# Nanobody substitutions against a Staphylococcaceae glutaredoxin family protein

The target is a glutaredoxin family protein from Staphylococcaceae.

Target sequence (possibly a single domain): MRLKLLMRNNCKLCDDAMIQLKLALDGFEDVGYESINIDFDDTLQEKYMLRIPVIMHQDKVIQEGIIDFFTIHEYIDGYFTHLGE

Starting nanobody (numbered sequentially along the chain): EVQLVESGGGVVQPGGSLRLSCAASGFTSSLYMDYWYRQAAGIERELIASIFSSGRPRYVKSVKGRFTISRDNSENTMYLQMNSLRAEDTGLYYCAKATFEPLGSRRRLRVTKMYWGQGTLVTVSS

Here is the predicted structure of the unmutated complex.
Amino acid sequence: MRLKLLMRNNCKLCDDAMIQLKLALDGFEDVGYESINIDFDDTLQEKYMLRIPVIMHQDKVIQEGIIDFFTIHEYIDGYFTHLGE
Amino acid sequence: EVQLVESGGGVVQPGGSLRLSCAASGFTSSLYMDYWYRQAAGIERELIASIFSSGRPRYVKSVKGRFTISRDNSENTMYLQMNSLRAEDTGLYYCAKATFEPLGSRRRLRVTKMYWGQGTLVTVSS
Repeated sequence: MRLKLLMRNNCKLCDDAMIQLKLALDGFEDVGYESINIDFDDTLQEKYMLRIPVIMHQDKVIQEGIIDFFTIHEYIDGYFTHLGE
Repeated sequence: EVQLVESGGGVVQPGGSLRLSCAASGFTSSLYMDYWYRQAAGIERELIASIFSSGRPRYVKSVKGRFTISRDNSENTMYLQMNSLRAEDTGLYYCAKATFEPLGSRRRLRVTKMYWGQGTLVTVSS
């Protein structure tokens, strides 16, 4: 399972989102994330510039704007429960 | 001031049991998550178990079925019951607490602070 964090540099909400995301991932053995700086992709910038930070999984938005630990943690936990792990 | 103090570590033979305690003082939040971490010499600290304030525990595969988290909320104390101990369980064991603030609902909880204990040493050797 790999989550995406859409972000940009010099973004306080993005910095806060990364803290929440890292804590939510901790203890899940097969979960990672990647950061995507939207400023390197004009299409992403146009679509997400006013929405960052954005947490995505499989091209679905899980959460955007103000990111919280619990939403992410419960999404991951629900994903593995659905898979029967 | 929030303080976490672990106790109950010691030396035990393989197959043995220990019960760790994490006593919290100065802690008043009702929205929190409790954690147990461990760290063997020369490697990163790893999360091994967690439990949300509403009581749903989670365990990593290496300890599931052998370790059990529990709480005594009247004493502000969390426990880790460790059974069937193995040499690879040797390490320094830390408790931690994460506190939250709600973002308009109980389904959106932002971590505001992490508190850490000093650790208690568990040695499993023959």

All structures and binding outcomes here are computed predictions, with no measurements behind them.

## 1. V111T

V111T vs. the starting design: a large predicted advantage to the starting design, which remains the current lead. V111 in the binder's CDR3 packs against target L23 and F69 and makes a backbone hydrogen bond to target Q20. With threonine, no reliable pose emerges. The two side chains are similar in size, so the likely problem is a hydroxyl placed against a hydrophobic surface.

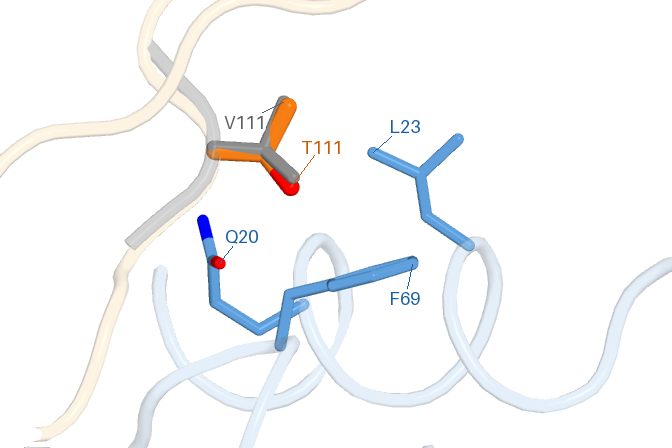
V111T laid onto the earlier pose, with the old side chain gray, the new one orange and target Q20, L23 and F69 blue. Only one of the repeated predictions is pictured each time, with dashes for its possible hydrogen bonds; the description keeps to bonds found in a majority of the models.

## 2. R108D

The R108D variant is predicted to bind more weakly than the current lead. R108 in CDR3 rests against target D68, forms a salt bridge with it and hydrogen-bonds to the backbone of target I66. The variant cannot be placed with confidence. Aspartate probably fails to replace these interactions and brings negative charge close to D68.

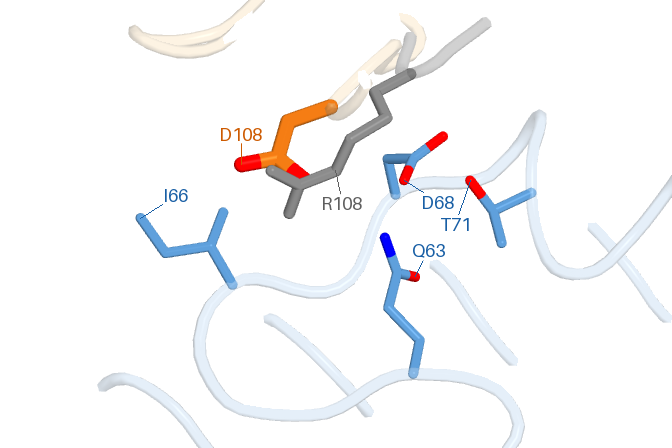
R108D with target Q63, I66, D68 and T71.

## 3. R106P

Adding R106P to the binder should make binding tighter, and this candidate becomes the current lead. Arginine and proline at this CDR3 position both only graze target F70, so direct contacts do not explain the gain. Removing one charge from an arginine-rich loop may help.

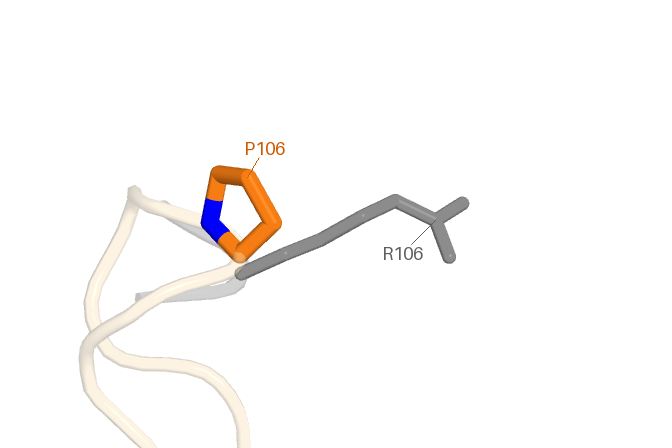
R106P, with no target residue close enough to draw.

## 4. R58Y

The modelled effect of R58Y is greatly reduced target engagement. In the current lead, R58 in CDR2 lies against target F28 and forms a salt bridge with target D77. Tyrosine leaves the pose uncertain. It could in principle pack against F28, but it lacks arginine's charge and flexible reach, which may matter on this acidic surface.

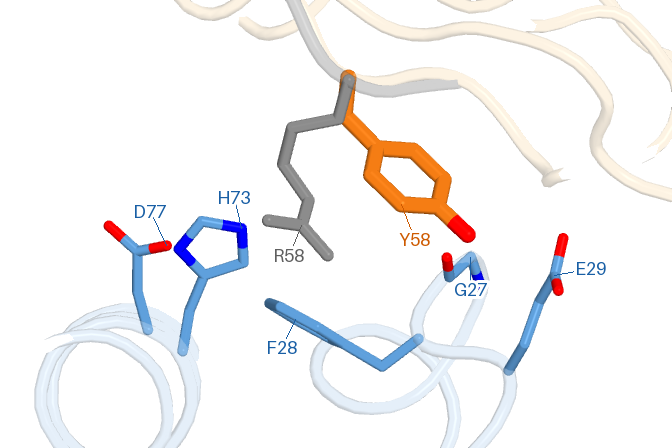
R58Y laid onto the earlier pose, with target G27, F28, E29, H73 and D77.

## 5. R107Y

Computed for R107Y: weaker binding than the current lead. R107 in CDR3 only brushes target D68, F70 and T71. Tyrosine packs against F70, and binder M114 gains contact with target L23, so the contacts do not account for the decline. The lost positive charge near D68 may be worth more than the added packing.

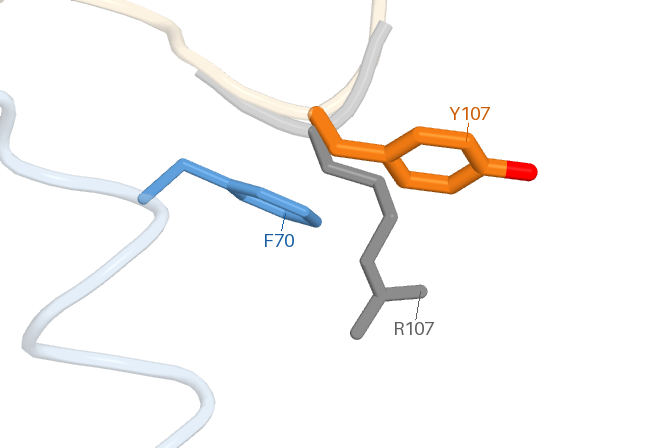
R107Y with target F70.

## 6. F100Y

F100Y vs. the current lead: the prediction strongly favors the lead. F100 in CDR3 packs against target F69, whereas the tyrosine variant has no dependable pose. The only addition is a hydroxyl, which suggests that this hydrophobic contact is sensitive to extra length or polarity.

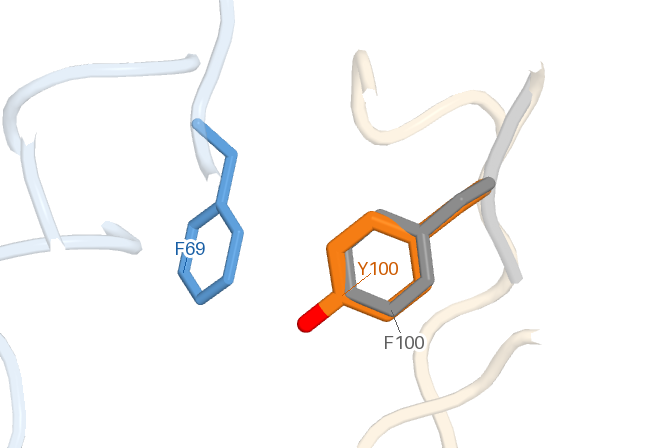
F100Y with target F69.

## 7. R58S/L103F/V111I

For the R58S/L103F/V111I variant, predicted binding is far weaker than that of the current lead. In the lead, binder R58 engages target F28 and D77, L103 in CDR3 skims target I66 and D68, and binder V111 sits against target L23 and F69. The variant yields no trustworthy pose. Losing the arginine is a plausible cause, but the three effects cannot be separated.

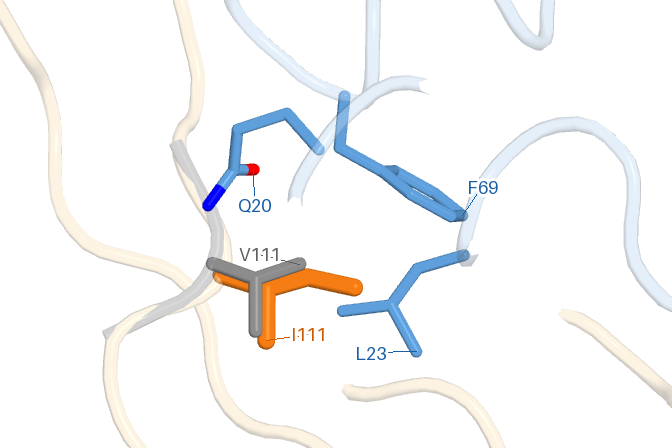
V111I with target Q20, L23 and F69.

## 8. R107S

Adding R107S is expected to weaken binding. Serine keeps the same marginal contact with target D68, F70 and T71 as arginine, so the contacts offer no explanation. Both a large aromatic and a small polar replacement fall short, which hints that positive charge is useful here even without a steady salt bridge.

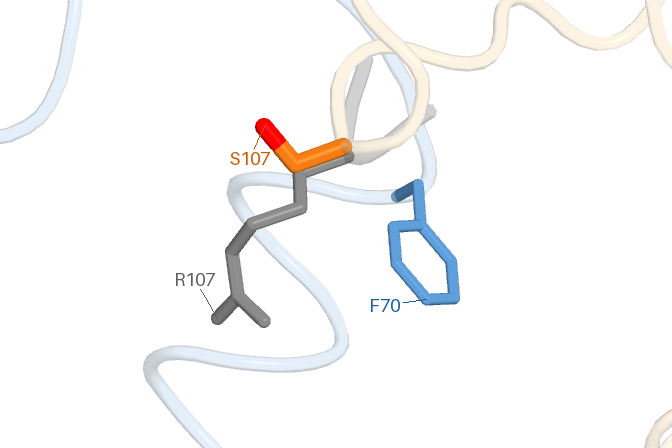
R107S with target F70.

## 9. L109R

With L109R, predicted target engagement drops sharply relative to the current lead. L109 in CDR3 packs against target F70, while its backbone hydrogen-bonds to target D68 and to the backbones of F69 and F70. The arginine variant has no convincing pose. A long, charged side chain probably suits the aromatic surface of F70 poorly.

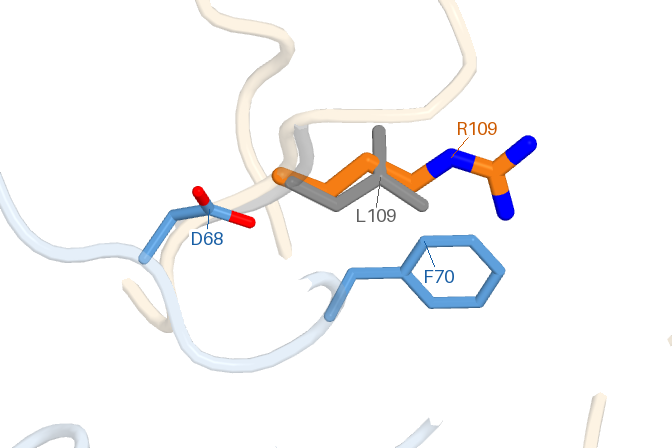
L109R with target D68 and F70.

## 10. V111F

Computed for V111F: much tighter binding, making R106P/V111F the current lead. Phenylalanine keeps the backbone hydrogen bond to target Q20 and the packing against L23, and it contacts target I19 in place of F69. Elsewhere, binder R107 settles against target F70 and binder R110 stops packing against Q20. The larger ring seems to cover the hydrophobic face of the target's I19/L23 helix better than valine does.

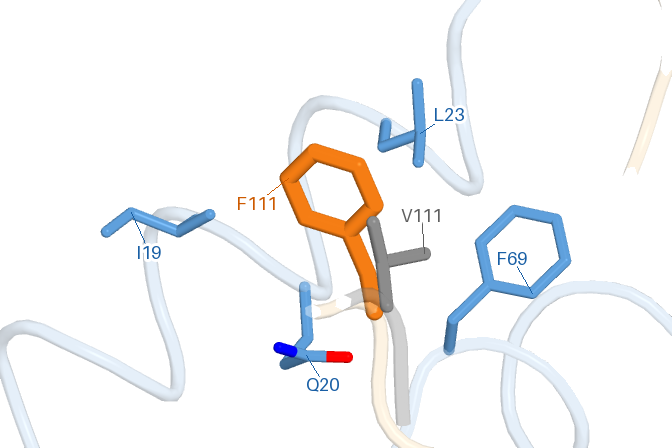
V111F with target I19, Q20, L23 and F69.

## 11. F100Y

F100Y vs. the current lead, which now carries F111: a large predicted advantage to the lead. Binder F100 still rests on target F69, and tyrosine again leaves the complex without a reliable pose. The change at binder position 111 apparently does not make the hydroxyl acceptable.

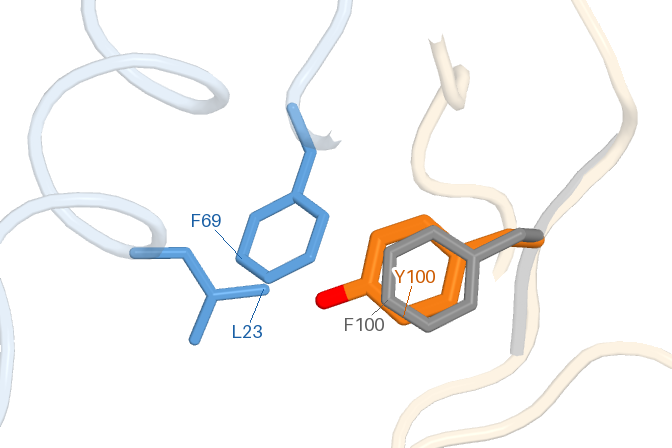
F100Y laid onto the earlier pose, with target L23 and F69.

## 12. S29F/S30D/P57I

The S29F/S30D/P57I variant has stronger predicted binding than the current lead and replaces it. Positions 29 and 30 in CDR1 and 57 in CDR2 make no lasting target contact before or after. However, binder R56 gains a salt bridge with target E74. Replacing the neighboring proline might let CDR2 shift, but no single substitution can be credited, and all three are carried forward.

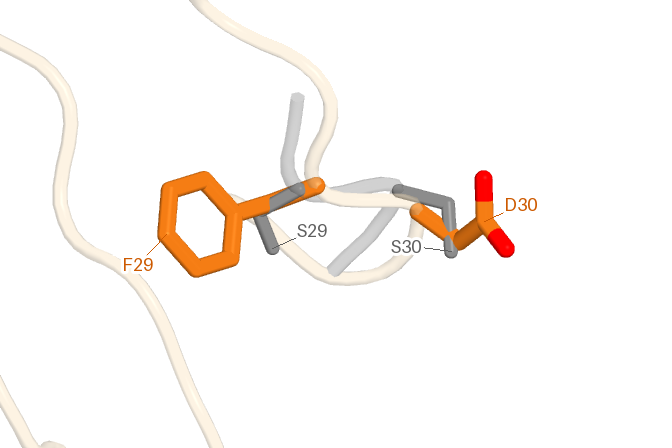
S29F and S30D, with no target residue close enough to draw.

## 13. P106S

Adding P106S should leave binding about the same, and the current lead keeps proline. Both residues make only glancing contact with target F70. Since serine does about as well, the earlier gain at binder position 106 more likely comes from removing arginine than from proline's rigidity.

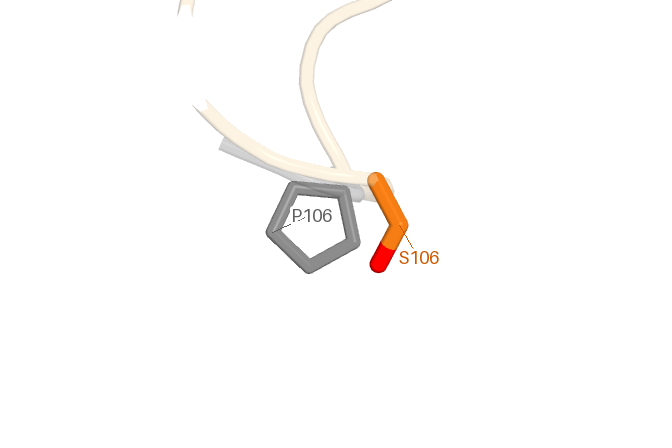
P106S, with no target residue near enough to show.

## 14. F100I

The computed effect of F100I is a steep reduction in target engagement. Binder F100 packs against target F69, and with isoleucine the binder cannot be confidently positioned. Hydrophobicity alone therefore seems insufficient. Together with the tyrosine results, this points to a need for a flat, nonpolar ring.

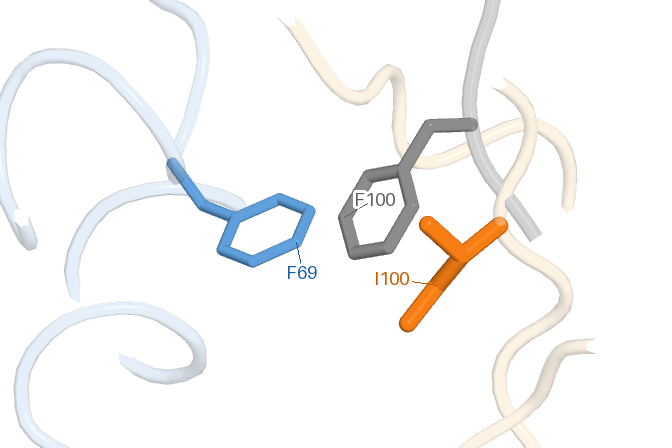
F100I with target F69.

## 15. F52L/R58K/L109V

Computed for F52L/R58K/L109V: much weaker binding. In the current lead, F52 in CDR2 and L109 in CDR3 both pack against target F70. Binder R58 lies on target F28 and now hydrogen-bonds to the backbones of target D26 and G27. The variant's pose is unresolved. Each substitution looks conservative, but together they shrink the side chains around F70 and remove arginine's broad hydrogen-bonding group. Their individual costs are unknown.

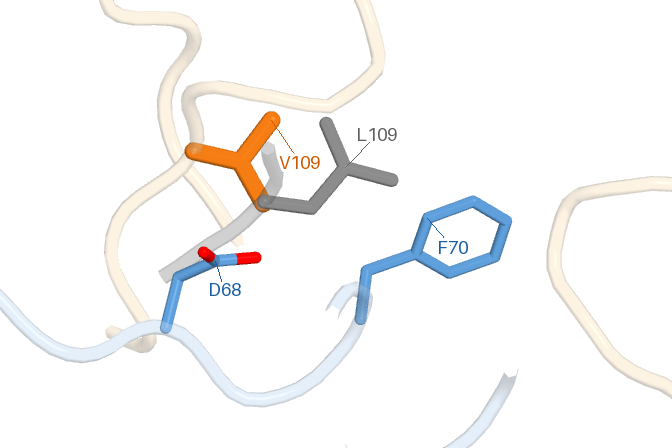
L109V laid onto the earlier pose, with target D68 and F70.

## 16. F111S

F111S vs. the current lead: the lead is far ahead in predicted binding. Binder F111 covers target I19 and L23, and the serine variant gives no credible pose. Serine could still offer its backbone to target Q20, so the loss probably reflects missing hydrophobic packing, consistent with the threonine result.

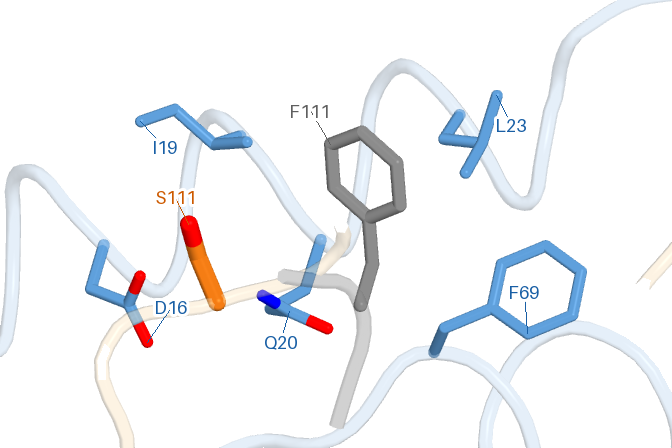
F111S laid onto the earlier pose, with target D16, I19, Q20, L23 and F69.

## 17. L109G

Modelled binding of the L109G variant is weaker than that of the current lead. Glycine keeps the backbone hydrogen bonds to target D68 and F69 but loses both the hydrogen bond and the packing with F70. Binder R108 also loses its bond to the backbone of target I66. Binder L31 and F100 gain contact with F70, and binder L103 with D68, without making up the difference. Leucine probably both covers F70 and steadies this stretch of CDR3.

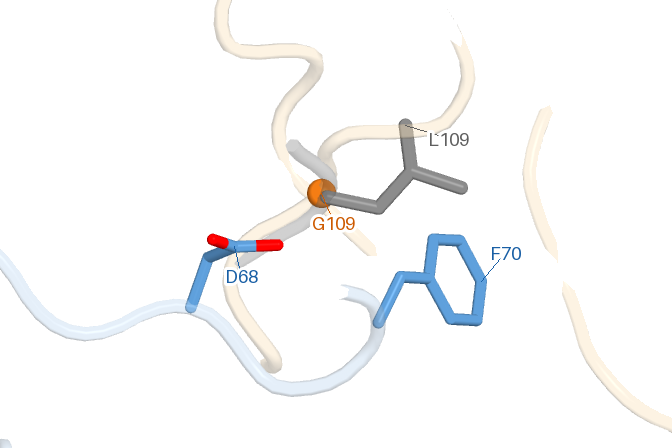
L109G with target D68 and F70.

## 18. F111V

Adding F111V, a return to the starting residue, should make binding weaker. Valine retains the backbone hydrogen bond to target Q20 and packs against target L23 and F69, but it gives up I19. This supports the inference that reaching I19 contributes to phenylalanine's advantage.

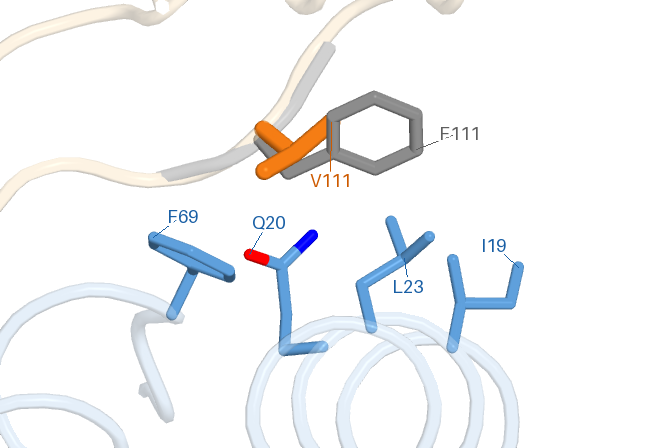
F111V with target I19, Q20, L23 and F69.

## 19. Y35F/F100Y/L109R

The predicted effect of Y35F/F100Y/L109R is far poorer target engagement than the current lead's. Binder Y35 in CDR1 lightly touches target L23 and F69, while F35 grazes only L23. Binder Y100 still packs against F69, binder R109 keeps the backbone bonds and the packing with target F70, and binder F52 gains contact with target H73. These small changes do not explain the large drop. F100Y and L109R each fare very poorly alone and are likely contributors, while the effect of Y35F is not isolated.

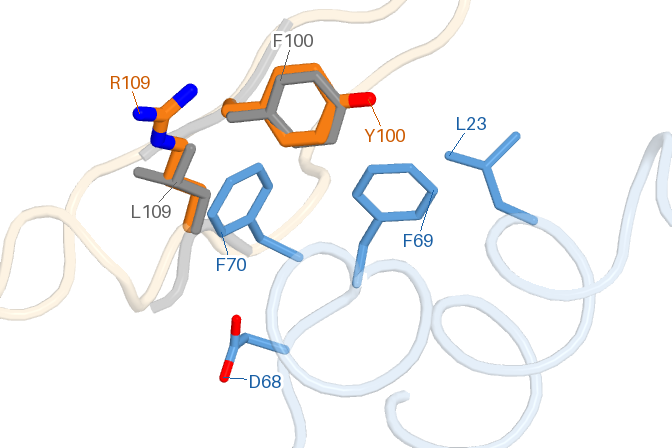
L109R and F100Y with target L23, D68, F69 and F70.

## The resulting design

The best design overall is candidate 12, which carries S29F/S30D/P57I/R106P/V111F. It is predicted to bind much better than the starting nanobody, and its interface is modelled with confidence.

Final sequence: EVQLVESGGGVVQPGGSLRLSCAASGFTFDLYMDYWYRQAAGIERELIASIFSSGRIRYVKSVKGRFTISRDNSENTMYLQMNSLRAEDTGLYYCAKATFEPLGSPRRLRFTKMYWGQGTLVTVSS

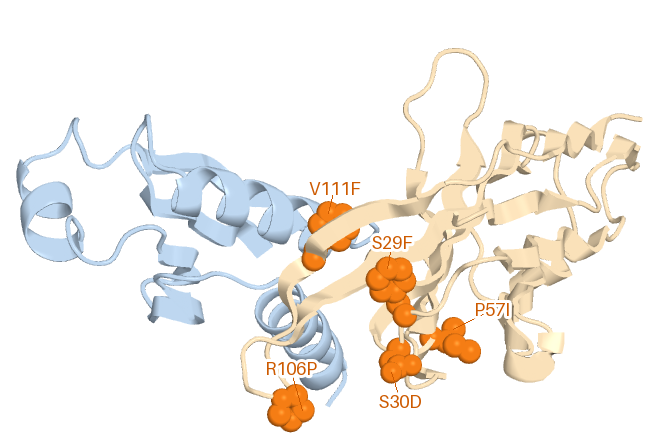
The whole final complex, with the target pale blue, the binder pale orange and the side chains that differ from the start shown as orange spheres.

## What this target wants from a binder

The predictions favor a hydrophobic core supplied by CDR3: F111 against target I19 and L23, F100 against target F69, and L109 against target F70, with its backbone bonded to the target's D68–F70 segment. Phenylalanine is the best residue tried at binder positions 100 and 111, and leucine is the best at 109.

Around that core, they favor positive side chains facing the target's acidic surface. Binder R108 pairs with target D68, binder R58 engages the target's D26–F28 loop, and binder R107 outperforms both replacements despite its modest contacts. The final model also pairs binder R56, K61 and R110 with target E74, D30 and D16, respectively, and places binder M33, Y37 and F52 against target F69, D26 and F70, though none of these six is tested alone. Binder position 106 is an exception to the preference for charge: proline beats arginine there, and serine does about as well as proline. S29F/S30D/P57I helps as a group, apparently indirectly.

The predictions disfavor small polar residues at binder position 111, tyrosine or isoleucine at 100, arginine or glycine at 109, aspartate at 108 and tyrosine at 58. Extra packing elsewhere does not reliably make up for losing a favored side chain.